Student: Here is the starting design, a nanobody against a Vir region protein from Legionella.

Target: MDMLINHDELGALCGLPHIQQLAYLRGIRPYMDVQTGITGIKRRISYQSISEQLYIEPHQGIKSQSFSRDQVRRAVSGLVRAGVIEVQSDGMQLILKCPLATRYFSVQNKAAINPPQKATT

Nanobody: QVQLVESGGGLVQAGASLRLSCAASGSISDDDLLLMGWYRQAPGKQRELVAAIFADDDSTNYADSVKGRFTISRDRAKNMVYLQMNSLKPEDTAVYYCNFLYIGDVNFQSSWGQGTQVTVSS

This is the structural model for those sequences.
Amino acid sequence: MDMLINHDELGALCGLPHIQQLAYLRGIRPYMDVQTGITGIKRRISYQSISEQLYIEPHQGIKSQSFSRDQVRRAVSGLVRAGVIEVQSDGMQLILKCPLATRYFSVQNKAAINPPQKATT
Amino acid sequence: QVQLVESGGGLVQAGASLRLSCAASGSISDDDLLLMGWYRQAPGKQRELVAAIFADDDSTNYADSVKGRFTISRDRAKNMVYLQMNSLKPEDTAVYYCNFLYIGDVNFQSSWGQGTQVTVSS
């Protein structure tokens, strides 16, 4: 599914450490349900899945890179602190809301529903 | 797993103060904690963040509606998190929940308390 990253998301990521921006863009946001803005229910996410999305395999001219458990923990904490994600988890399932992301309401909201104006600006 | 028990709620008049406490049972290393926070849910509304304190640098976040009136703090030795609520308003009426977000064995884990009722009469 195509992913729309809006201005509010880019603005909130601006100035965050690169690992935090990548954790959001690669490890969290792609898994969001576009109707609810919730990540981790239909497609599970985890510390390990986020870490895997940040891993760089060695190949031509590129050294491998992995991030420690503490680096990933701090990245998630930084995203929460910045308001880019919100914790909704209960128990062992990681469930995160992306409050700045554009959402598409259900078909019940009729007629080619456009994303909310404040979510797209 | 960590279990959380909130206390300190009650019925008070507008302008009064309350202090909520959250006791965490179980061992959690600070190296595993991400954040500790207070959320609230009023009838007919979604649960919202009130205040959070972050384990890595002790920085705090507050909802705009409570800034300057509420203060979150923690006692690491006692595994306690507090919410000092001053200048209470009827709009603060809600069930308040404590939340810890931490890394468990294989994933991030979140623990929630059962909630404590805060009612502010005008």
């Amino acid at each position: 599914m195509d992913m729309l990253i809006n201005h509010d998301e880019l603005g909130a990521l601006c100035g965050l450490p690169h690992i935090q921006q990548l954790a959001y863009l690669r490890g969290i946001r792609p898994y969001m349900d576009v109707q609810t803005g919730i990540t981790g229910i239909k497609r599970r996410i985890s510390y390990q899945s986020i870490s895997e999305q940040l891993y760089i395999e060695p190949h031509q001219g590129i050294k491998s890179q992995s991030f420690s458990r503490d680096q990933v923990r701090r990245a998630v904490s930084g995203l929460v602190r910045a308001g880019v994600i919100e914790v909704q988890s209960d128990g062992m399932q990681l469930i995160l809301k992306c409050p700045l992301a554009t959402r598409y309401f259900s078909v019940q909201n009729k007629a080619a529903i456009n994303p909310p104006q404040k979510a797209t600006t | 797993q960590v279990q959380l028990v909130e206390s300190g709620g009650g019925l008070v008049q507008a302008g009064a103060s309350l202090r909520l406490s959250c006791a965490a049972s179980g061992s959690i290393s600070d190296d595993d904690l991400l954040l500790m926070g207070w959320y609230r849910q009023a009838p007919g509304k979604q649960r919202e963040l009130v205040a959070a304190i972050f384990a890595d640098d002790d920085s705090t976040n507050y909802a705009d509606s409570v800034k300057g009136r509420f203060t979150i703090s923690r006692d690491r030795a006692k595994n306690m998190v507090y919410l000092q609520m001053n200048s209470l308003k009827p709009e603060d009426t809600a069930v308040y929940y404590c939340n810890f977000l931490y890394i468990g064995d294989v994933n991030f884990q979140s623990s929630w308390g059962q909630g404590t009722q805060v009612t502010v009469s005008s």

How does it sit?

Tutor: All structures and binding effects here are computed, not measured. Numbering runs sequentially along each chain, not by an antibody scheme.

The binder's CDR1 and CDR2 face an arginine-rich target helix. Binder D32 forms a salt bridge with target R69, D56 with R74 and R81, and D57 with R81. Binder L34, L35 and F54 lie along that helix. In CDR3, F108 nestles against target Y47, V76 and L94, while S110 hydrogen-bonds to the backbone of target S89 and G91.

Student: The first trial combines L34->F, F54->L, S59->D and F108->Y. Is predicted binding improved?

Tutor: No, it declines, and no reliable pose emerges. The substitutions alter hydrophobic contacts with target R73, V76, V80 and L94, plus S59's hydrogen bond to target R81, so none can be singled out. The start remains the template, our best design so far.

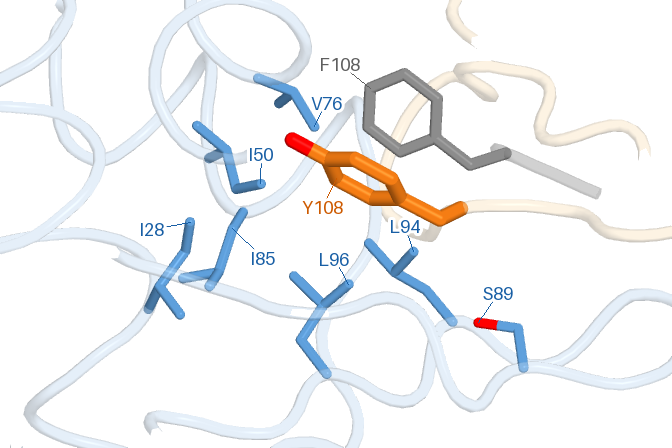
F108->Y overlaid on the earlier pose near target V76 and L94, with the old side chain gray, the new orange and target residues blue. Dashes in these pictures mark polar contacts in a single prediction; the description keeps to bonds found in a majority of the models.

Student: Is L35->V predicted to bind more strongly?

Tutor: Yes, it appears to, and it joins the template. Both side chains touch target V80. The shorter valine may fit more comfortably, though the contacts don't show why.

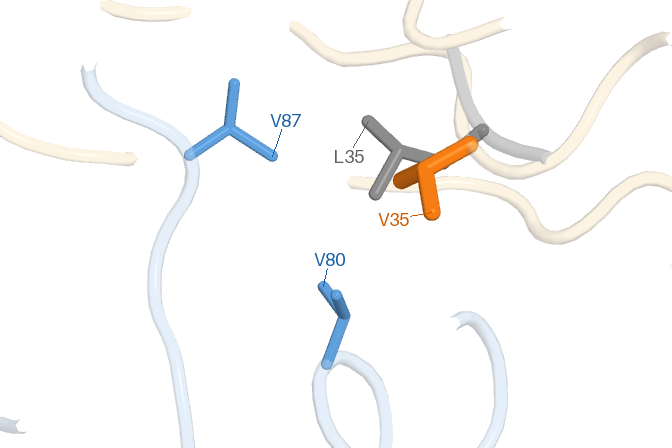
L35->V beside target V80 and V87.

Student: Which way does F108->L move predicted binding?

Tutor: Sharply downward, with no dependable pose. The ring lies among target Y47, R73, V76 and L94, and leucine probably cannot fill that space as a broad aromatic does.

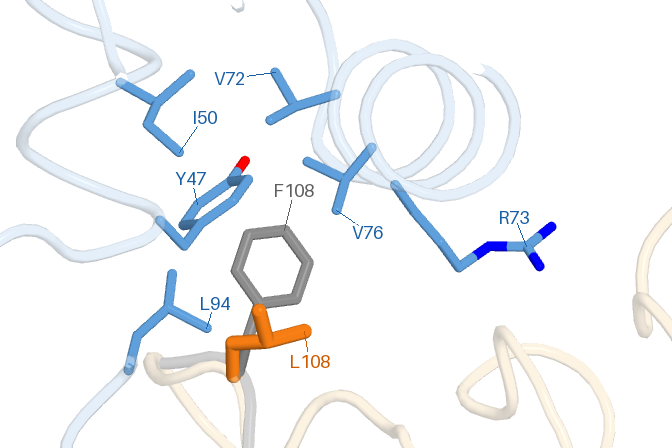
F108->L overlaid on the earlier pose near target Y47, V76 and L94.

Student: Do L33->S, D57->W, I103->M and F108->W improve on the template?

Tutor: No, predicted binding falls steeply, leaving the pose uncertain. Tryptophan cannot keep D57's salt bridge with target R81, and might crowd the space around 108, but these causes are inseparable.

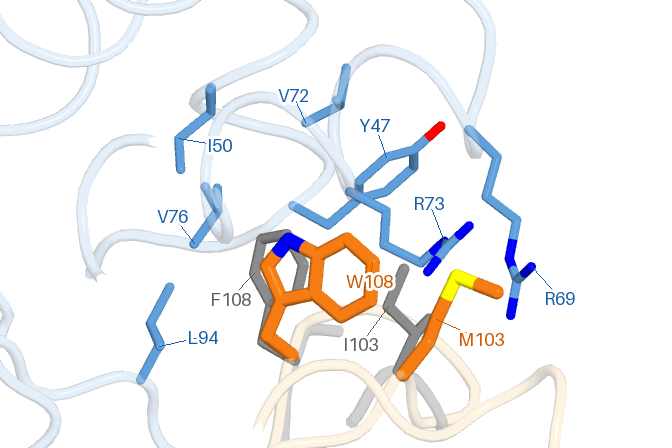
F108->W and I103->M overlaid on the earlier pose near target Y47, R69 and R73.

Student: Are L33->Y, I103->V, V106->I and S110->T expected to bind more strongly together?

Tutor: No, much more weakly, without a trustworthy pose. In the template, I103 rests on target R69 and R73, and S110 sits close against S89. Shortening one or branching the other could hurt, but neither is isolated.

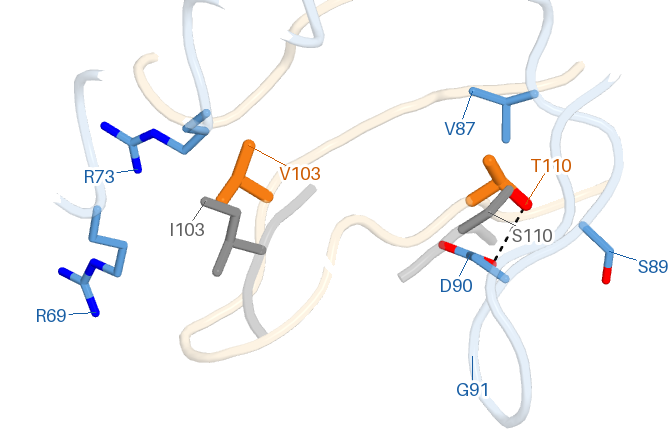
S110->T and I103->V near target R69, R73 and S89.

Student: What direction does the prediction take with F54->W, N99->T, I103->W and S110->W?

Tutor: Steeply downward, and no placement is convincing. Tryptophans replace residues already touching target V80, R73 and S89, so crowding is plausible.

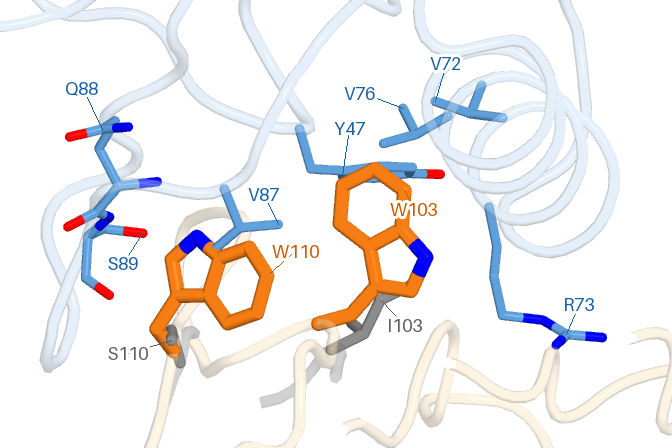
S110->W and I103->W overlaid on the earlier pose near target R73 and S89.

Student: Is modelled binding improved by L34->N, D56->E, L101->Y and I103->V?

Tutor: No, it declines greatly, with no settled pose. Asparagine brings polarity where leucine touches target V76, glutamate lengthens the acid paired with R74 and R81, and tyrosine adds bulk by V87. Any of the substitutions could contribute.

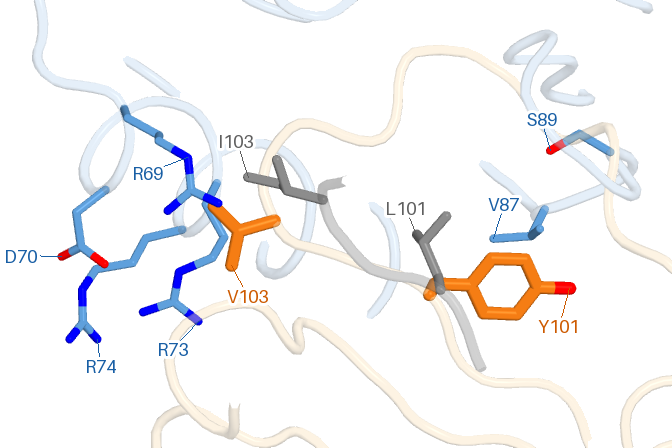
L101->Y and I103->V overlaid on the earlier pose near target R73 and V87.

Student: Does N107->F look like a stronger binder?

Tutor: Yes, predicted binding is far stronger, and the template takes it. Asparagine rests against target S46, whereas phenylalanine also reaches R44, whose long side chain can offer a ring a good surface.

The neighbouring contacts shift too. Binder V106 gains packing and a backbone hydrogen bond with target Y47, and L101 reaches target L94. Binder Q109 leaves target M92, and S110 lets go of S89. The gain may come from this reseating of CDR3 as well as the ring itself.

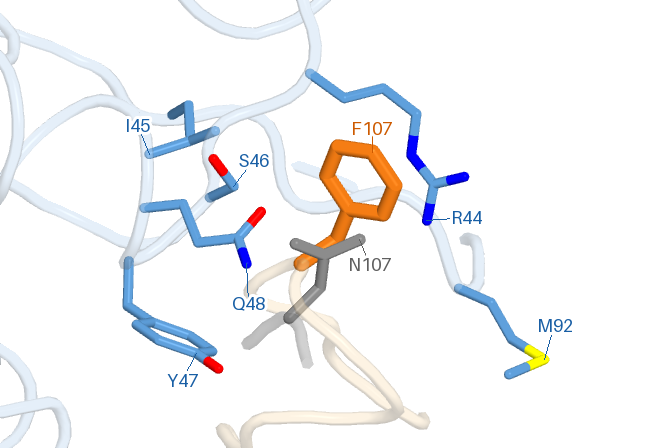
N107->F beside target R44 and S46.

Student: Which way does F108->Y alone move the prediction?

Tutor: Far downward, with no reliable pose. F108 now lies against target I45, S46, Y47, V76 and L94, with a backbone hydrogen bond to I45. An added hydroxyl may be hard to accommodate in this particular template.

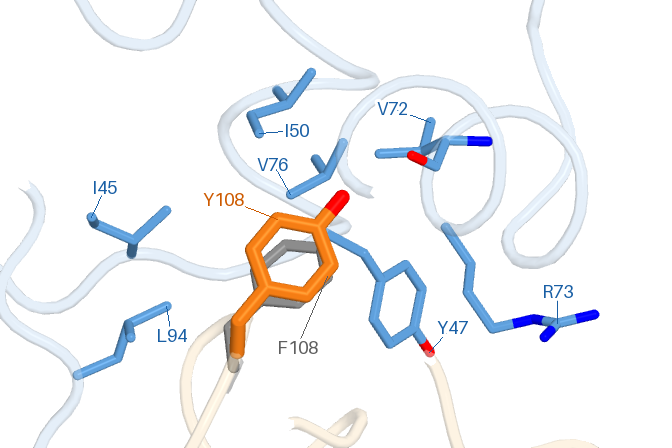
F108->Y overlaid on the earlier pose near target I45, Y47 and L94.

Student: Does S110->A improve on the template?

Tutor: No, predicted binding is on a par, so serine stays. It only grazes the target here, which suggests its hydroxyl is dispensable. Alanine makes a backbone hydrogen bond with target M92, without evident benefit.

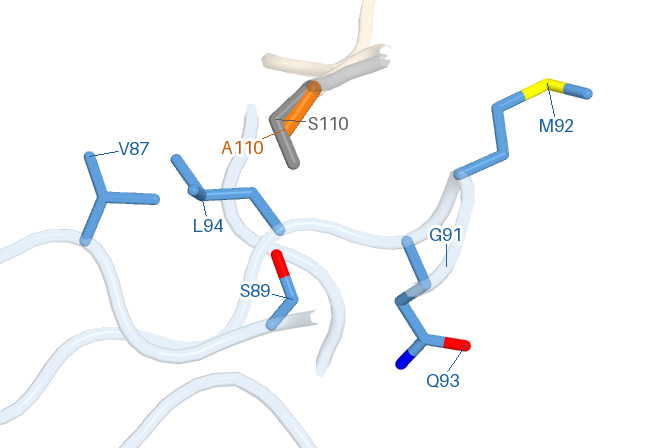
S110->A near target G91, M92 and Q93.

Student: Is L101->V predicted to bind more strongly?

Tutor: No, far more weakly, and the pose becomes doubtful. Leucine touches target L94, and a shorter side chain may not reach it with the loop arranged this way.

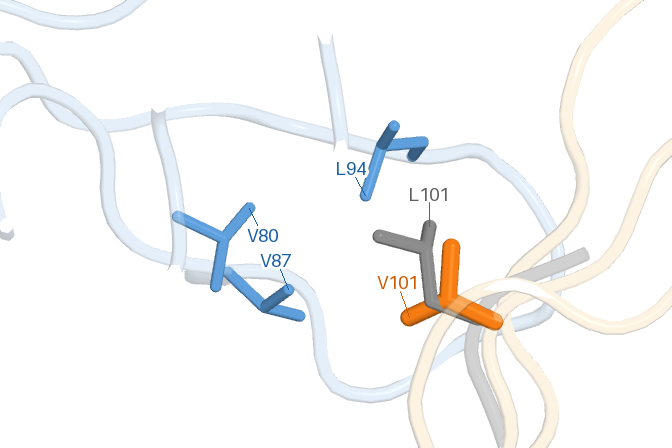
L101->V overlaid on the earlier pose near target V87 and L94.

Student: What is the predicted direction for L101->V, D105->G, F108->Y and S110->A together?

Tutor: Upward, and all four enter the template. V101 touches target V87 as well as L94. Y108 gives up packing on target Y47 but adds a backbone hydrogen bond with L94, keeping the one with I45. A110 bonds to the backbone of target M92, and binder W112 to target S89. Meanwhile, binder V35 leaves target V80, I103 leaves Y47, and V106 loses its backbone bond there.

Position 105 hardly touches the target before or after. Glycine's flexibility might let the loop accommodate two substitutions that each do badly alone, but no variant isolates its effect.

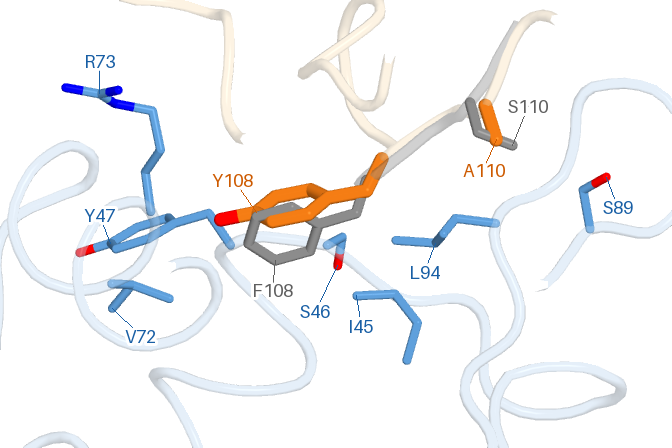
F108->Y and S110->A near target I45, S89 and L94.

Student: Does Y102->L improve modelled binding?

Tutor: No, it drops heavily, with no credible pose. The tyrosine only brushes target M92, so its contacts don't explain this.

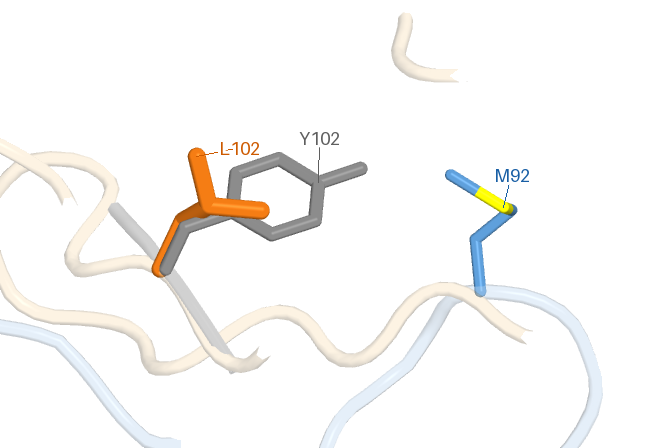
Y102->L overlaid on the earlier pose near target M92.

Student: Is L34->G expected to bind more strongly?

Tutor: No, much more weakly, and its placement is uncertain. Glycine removes the side chain lying on target R73 and V76, probably leaving a gap and loosening CDR1.

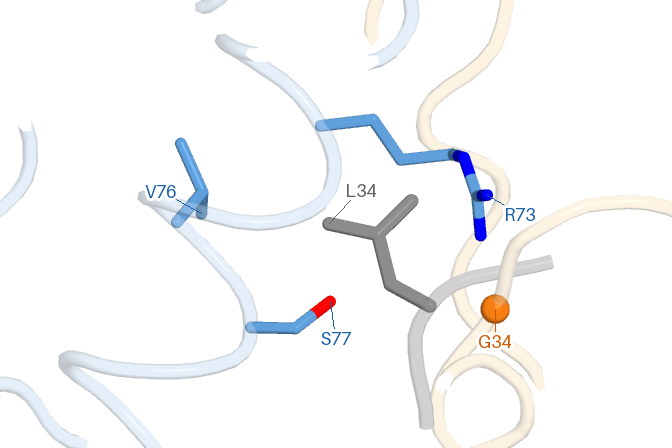
L34->G overlaid on the earlier pose near target R73 and V76.

Student: Which way does Y102->A shift predicted binding?

Tutor: Steeply downward, again without a dependable pose. Since neither leucine nor alanine substitutes for a residue so lightly engaged, the tyrosine may support the binder's own loop shape.

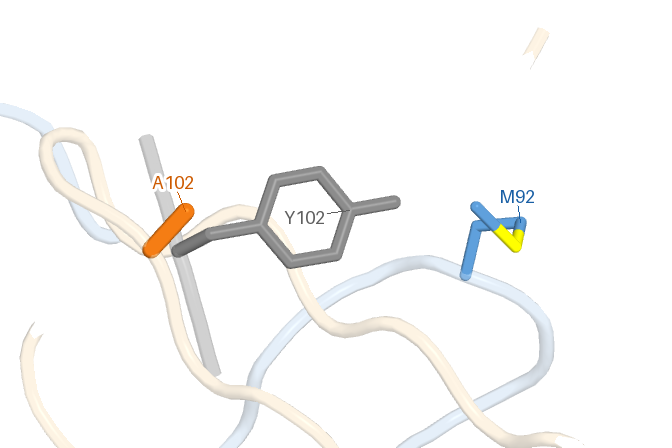
Y102->A overlaid on the earlier pose near target M92.

Student: Does L33->F improve on the template?

Tutor: No, predicted binding declines greatly. Either residue bonds to target R73 through its backbone. Binder L34 gains a backbone hydrogen bond to target S77, while Y108 regains Y47 but loses its backbone bond with L94. The ring may disturb the fit indirectly, though these shifts hardly explain so large a drop.

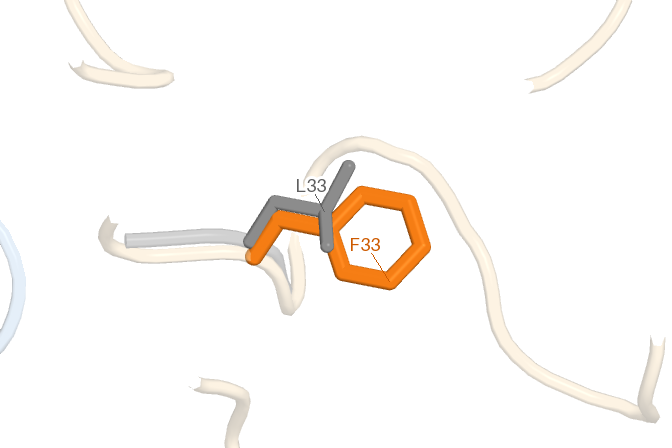
L33->F, with no target residue close enough to be drawn.

Student: Is L34->I predicted to bind more strongly?

Tutor: No, it appears comparable, so leucine stays. Isoleucine keeps target R73 and trades V76 for S77, suggesting that similar hydrophobic bulk suffices.

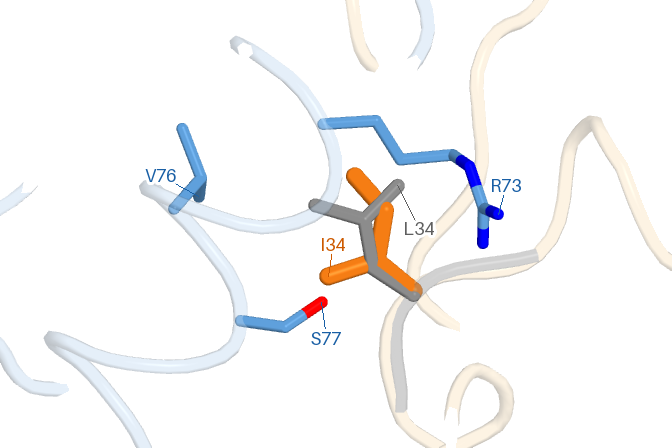
L34->I beside target R73, V76 and S77.

Student: Which design is best overall?

Tutor: The one carrying L35->V, L101->V, D105->G, N107->F, F108->Y and S110->A. It is predicted to bind far better than the start, with a confidently modelled interface.

Final sequence: QVQLVESGGGLVQAGASLRLSCAASGSISDDDLLVMGWYRQAPGKQRELVAAIFADDDSTNYADSVKGRFTISRDRAKNMVYLQMNSLKPEDTAVYYCNFVYIGGVFYQASWGQGTQVTVSS

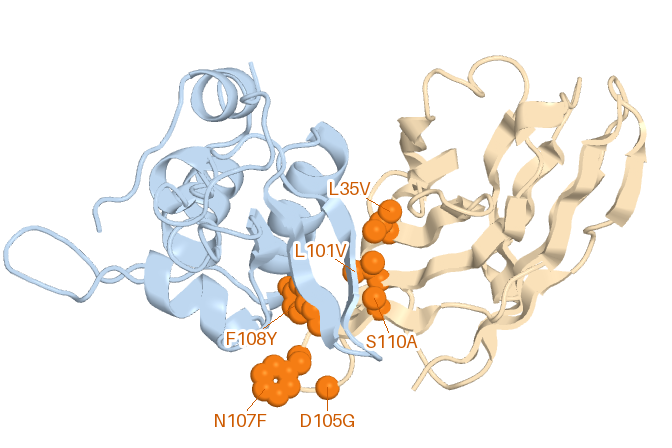
The final complex, with the target pale blue, the binder pale orange and side chains that differ from the start as orange spheres.

Student: What does this target want from a binder?

Tutor: The predictions favor hydrophobic packing along its helix: leucine or isoleucine at binder 34, valine at 35, and the retained F54 and I103. Binder D32, D56 and D57 keep salt bridges with target R69 and R81, though none is tested alone.

In CDR3, they favor phenylalanine at 107 against target R44 and S46, and an aromatic at 108 against V76 and L94, with backbone bonds to I45 and L94. Position 110 takes serine or alanine. Y108 and V101 are favored only in combination, alongside G105 and A110.

They disfavor leucine at 108, glycine at 34, phenylalanine at 33, and leucine or alanine in place of Y102, even though that tyrosine scarcely meets the target.